# Fitting a minibinder to a restriction endonuclease subunit

How can a small protein cover an oily surface without burying the charges around it? That is the problem posed by this site on a bacterial restriction endonuclease subunit S, where helices display leucines, isoleucines and aromatic rings alongside charged side chains.

Target sequence: MSGLNFLNKLLDGVDVEWLSLGELGDFIRGNGLQKKDFVESGFPAIHYGQIYTRYGLSADKTFTYVLPELANKLRKAQKNDLLLATTSENDEDVVKPLAWLGDNVAISGDMMLFRHEQNVKYLAYFFQSEIFQTQKMKYITGAKVRRVSSGDLSKIKIPIPCSNNPEKSLAIQSEIVRILDKFTALTAELTAELNMRKKQYNYYRDQLLSFKEGEVEWKTLGEIGNFTYGYAAKAMDSGDARFVRITDINP

Starting minibinder, 63 residues: MFNKRVNVTFIDKDGNTKEFTTTLIDLFFIILFKYGVEDLKVEGDYLYVYTKDGDVFIVDLEN

The structures and binding outcomes here are all computational predictions, not experimental measurements. Each variant is built from and compared with the working design, the best so far. Edited residues always belong to the binder.

## R5→Q and D26→R

What follows from neutralizing a charge in the first strand and reversing one in the helix?

Result: The variant is expected to be a weaker binder and cannot be placed reliably. R5 originally forms a salt bridge with target E130, while D26 hydrogen-bonds to the backbone of target E130 and I131. Arginine could relieve D26's repulsion with E130, but cannot accept those hydrogen bonds. Either edit may be responsible.

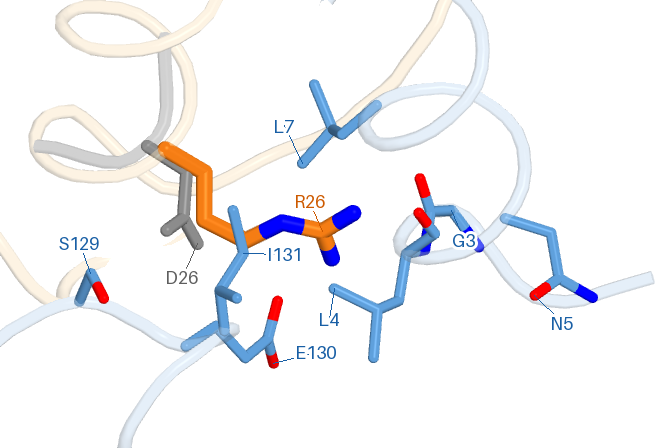
D26→R is overlaid on the earlier pose near target S129, E130 and I131, with the old side chain gray, the new one orange and target residues blue. In every panel, a dashed line is a polar contact in that particular model; some don't hold up in repeat predictions, and the text doesn't count them.

## I25→W and K34→F

How does the helix take two new aromatic rings?

Result: The pair is predicted to diminish binding. I25 starts against target Y125, S129 and L180, and K34 against target V14. The rings may crowd these neighbors, but the variant's pose is too uncertain to tell.

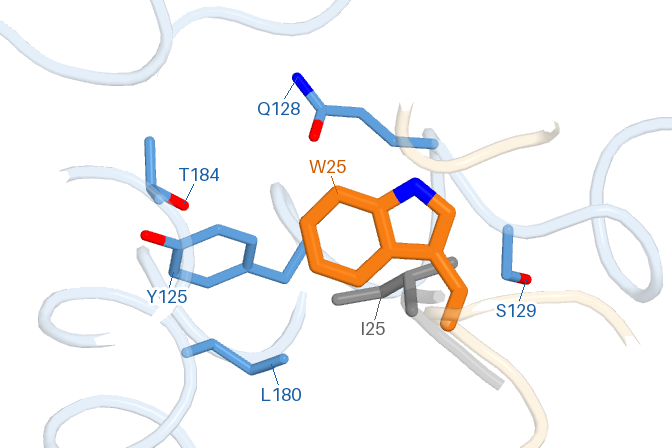
I25→W is shown with target Y125, S129 and L180.

## K34→L

What if only this helix lysine changes, to leucine?

Result: This is a poorer predicted binder, with no dependable pose. Although leucine might seem a natural partner for target V14, lysine's flexibility or charge may suit the position better.

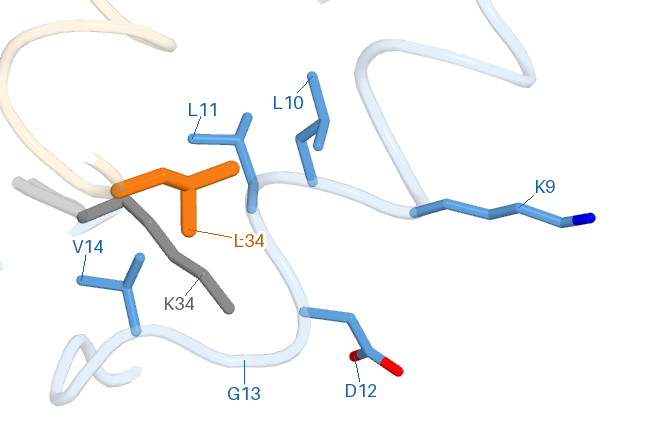
K34→L appears beside target L11, D12 and V14.

## F29→W

What does a larger ring do midway along the helix?

Result: The edit is predicted to destabilize the complex. F29 nestles among target Y122, Y125 and F126. Tryptophan may fit this aromatic cluster poorly, though no clear binding arrangement emerges.

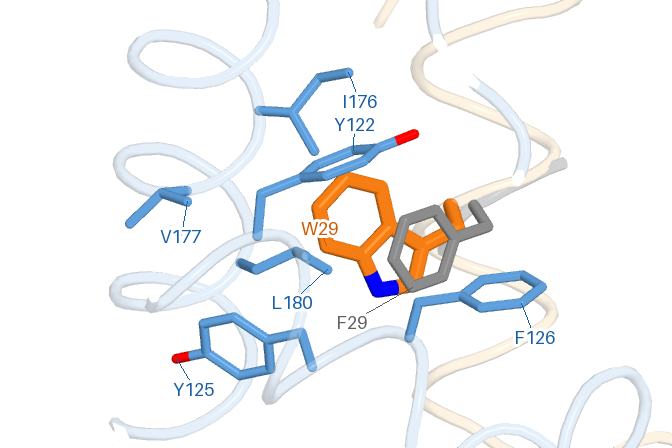
F29→W is overlaid on the earlier pose with target Y122, Y125 and F126.

## Y35→K

How does a positive charge fare at the helix's end?

Result: Predicted binding is about unchanged. Y35 has no consistent partner, and lysine only grazes target L10. The binder shifts, gaining F20 contacts with target G3 and L7 while L40 leaves target F183. The edit is not kept.

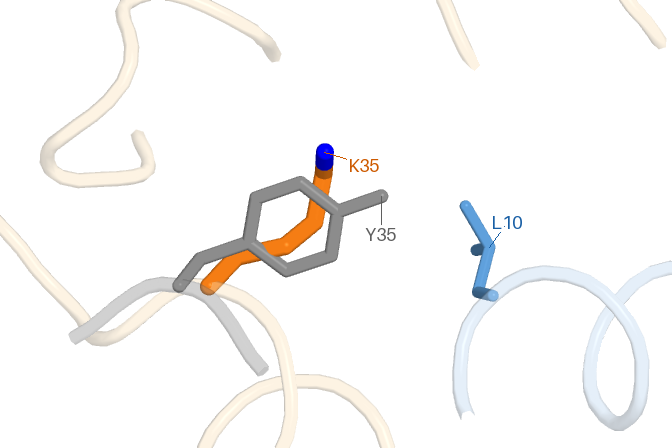
Y35→K is drawn with target L10.

## F2→K

What happens when lysine replaces the ring in the opening loop?

Result: The variant is expected to bind about as well. F2's contact with target T184 gives way to a faint one with target Q128, and the shifted pose brings binder I30 against target F6. The ring seems dispensable, but the working design stands.

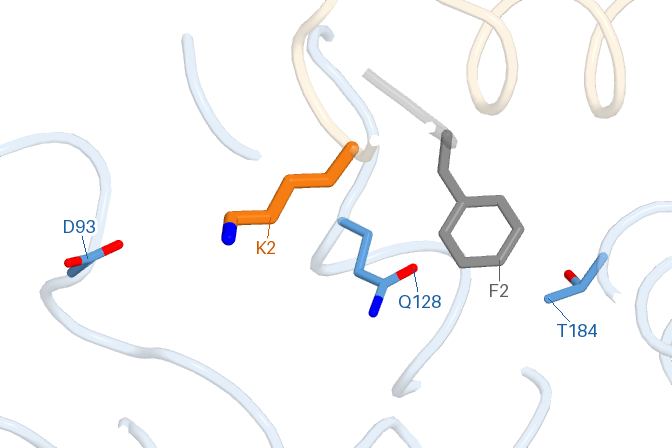
F2→K is shown near target Q128 and T184.

## F29→V

What about a small, branched side chain at this helix position?

Result: Valine is predicted to diminish binding and leaves the pose unresolved. It probably cannot fill the space among target Y122, Y125 and F126. Taken with the tryptophan variant, this suggests a need for phenylalanine's particular size and shape.

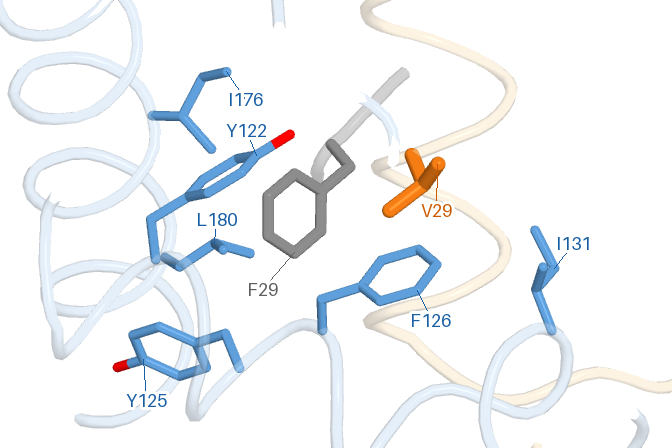
F29→V appears among target Y122, Y125 and F126.

## V37→L

Does an extra carbon matter in the loop after the helix?

Result: The predicted stability of the complex hardly changes. Both side chains merely brush target I179, and binder F33 loses contact with target P161. V37 stays.

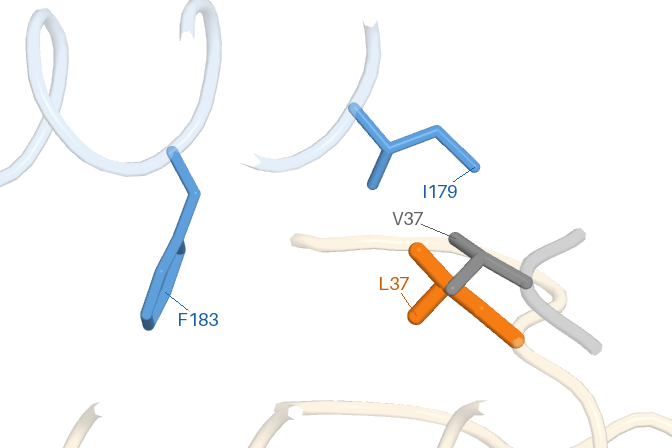
V37→L is drawn beside target I179 and F183.

## L61→Y

What does tyrosine do near the binder's C-terminus?

Result: This is a comparable predicted binder. Tyrosine keeps leucine's contact with target L190 and adds target T187, but the pose moves and binder D26 loses its hydrogen bond to target I131. These changes may cancel, and L61 remains.

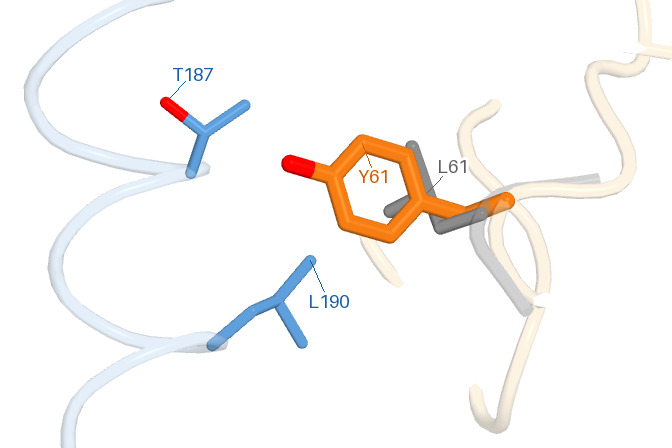
L61→Y is shown with target T187 and L190.

## L32→I

How much can moving a side-chain branch matter within the helix?

Result: The variant is expected to be a much stronger binder and becomes the working design. Both isomers touch target I176, I179 and L180, so the partners alone do not explain the gain.

Branching closer to the backbone may seat the helix differently. In the shifted pose, binder F2 meets target Q128, V49 meets target F183, and L61 reaches target T187. The gain comes despite D26 losing its bond to target I131, and F33 leaving target P159 and P161.

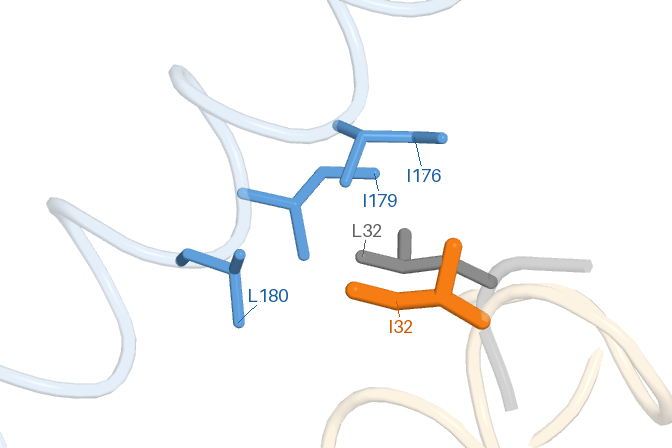
L32→I is drawn against target I176, I179 and L180.

## D26→E and F29→L

What comes of a longer acid and a nonaromatic side chain in the helix?

Result: Together they are predicted to destabilize the complex severely, and no trustworthy pose is found. Glutamate may misplace the carboxylate that bonds to target E130's backbone. Leucine may fit less well than F29 against target Y125, F126 and L180. The two effects cannot be separated.

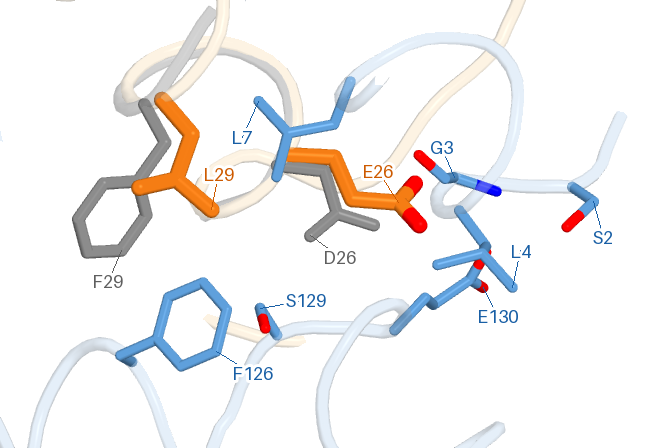
D26→E and F29→L are overlaid on the earlier pose near target F126, S129 and E130.

## F2→L

How does leucine perform in the opening loop?

Result: The edit is predicted to boost binding and joins I32 in the working design. As the pose adjusts, position 2 trades target Q128 for target Y125. A compact nonpolar side chain plausibly suits that ring, which lysine did not engage in the earlier design.

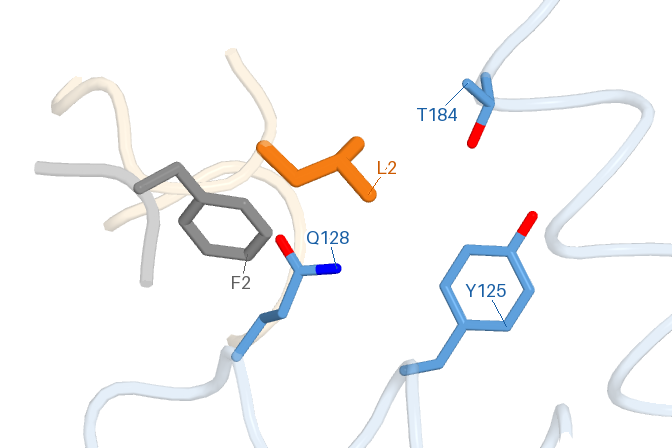
F2→L is shown with target Y125, Q128 and T184, the old binder laid onto the new pose.

## D26→G and E62→Y

What if acids in the helix and the tail become glycine and tyrosine?

Result: This is a far poorer predicted binder. Glycine loses the hydrogen bond to target E130 and scarcely reaches it or target S129. Tyrosine retains E62's contact with target L194. Binder I25 gains target L180, but L40, L47 and L61 lose target K182, L186 and T187, respectively. Removing D26 is a plausible cause, though not an isolated one.

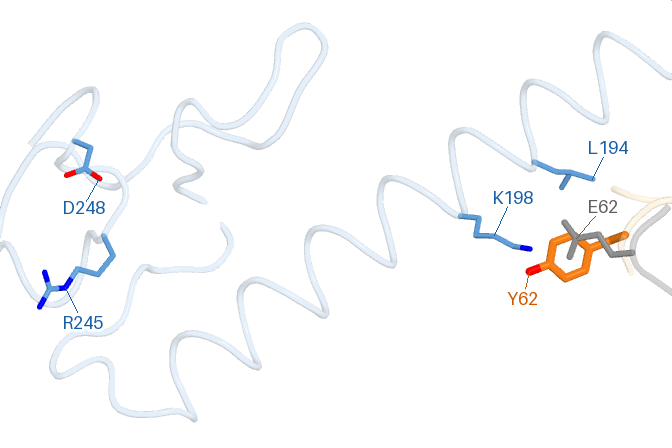
E62→Y appears with target L194, K198 and R245.

## E43→R and E62→G

How do a charge reversal in the third strand and a tail glycine combine?

Result: The pair is expected to make a weaker binder. Position 43 makes no lasting target contact with either charge. Glycine keeps little of the contact with target L194, and binder L47 leaves target L186. This points toward position 62 without clearing E43→R.

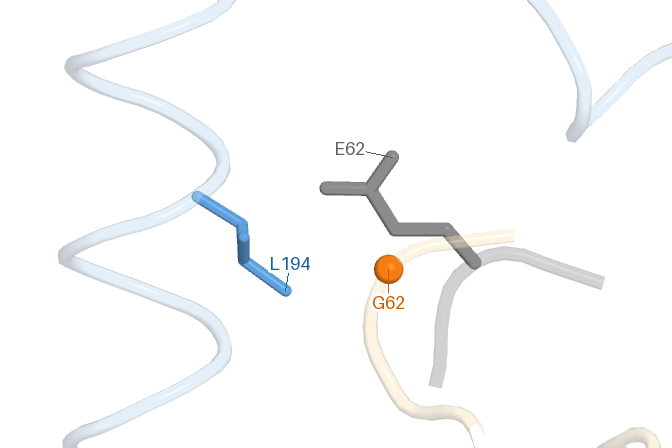
E62→G is shown near target L194, the old binder laid onto the new pose.

## E62→S

What does serine alone do at this tail position?

Result: It is predicted to diminish binding. Serine only skims target L194. The binder shifts, with I25 gaining target L180 while L40 and L47 lose target K182 and L186. Every replacement of E62 tried accompanies the loss at L47, suggesting that glutamate's length or charge helps position the binder.

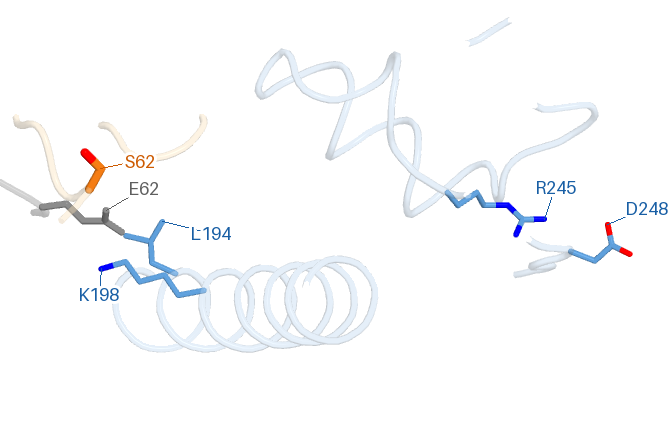
E62→S is drawn with target L194, K198 and R245.

## T22→M and V59→I

What do larger nonpolar side chains do in the second and fifth strands?

Result: The pair is predicted to stabilize the complex, and both edits are kept. Neither position steadily touches the target before or after, so direct contacts offer no explanation. An effect on the binder's own fold is possible, but neither edit can be credited alone.

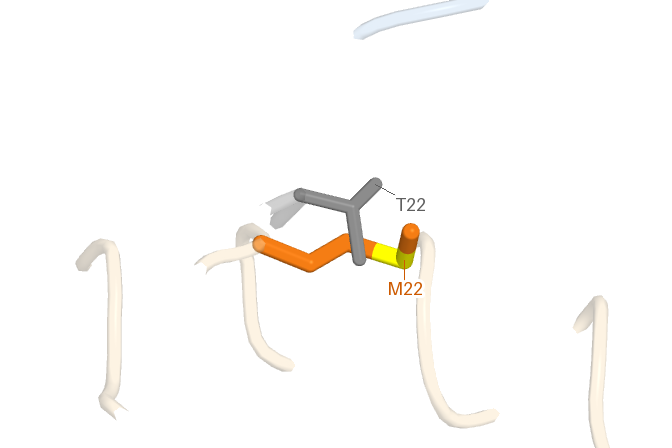
T22→M is shown with no target residue close enough to draw.

## The resulting design

The best design carries L32→I, F2→L, T22→M and V59→I. It is expected to be a much stronger binder than the start, and its interface is modelled with confidence.

Final sequence: MLNKRVNVTFIDKDGNTKEFTMTLIDLFFIIIFKYGVEDLKVEGDYLYVYTKDGDVFIIDLEN

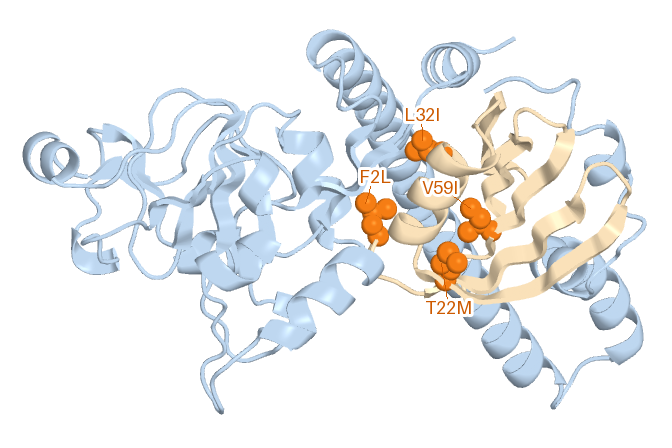
The final complex shows the target in pale blue, the binder in pale orange and the changed side chains as orange spheres.

## What this target wants from a binder

The predictions favor closely fitted nonpolar side chains along the binder's helix: phenylalanine at 29 among target Y122, Y125 and F126, and isoleucine at 32 against target I176, I179 and L180. Binder I25, F28 and F33 extend this surface, and leucine at 2 adds contact with target Y125. From the strands and tail, L40, V42, L47, V49 and L61 cover the stripe formed by target F183, L186 and L190.

Polar contacts flank this core in the final model. Binder R5 pairs with target E130, the short acid D26 bonds to the backbone of target E130 and I131, and binder D45 pairs with target R197.

The predictions argue against resizing F29, putting leucine at 34, or shortening E62, although E62 is not among the final model's steady contacts. Replacing D26 also looks risky, with the caveat that it changes only alongside other edits. Extra bulk at 37 or 61 brings no predicted benefit, so fit appears to matter more than size.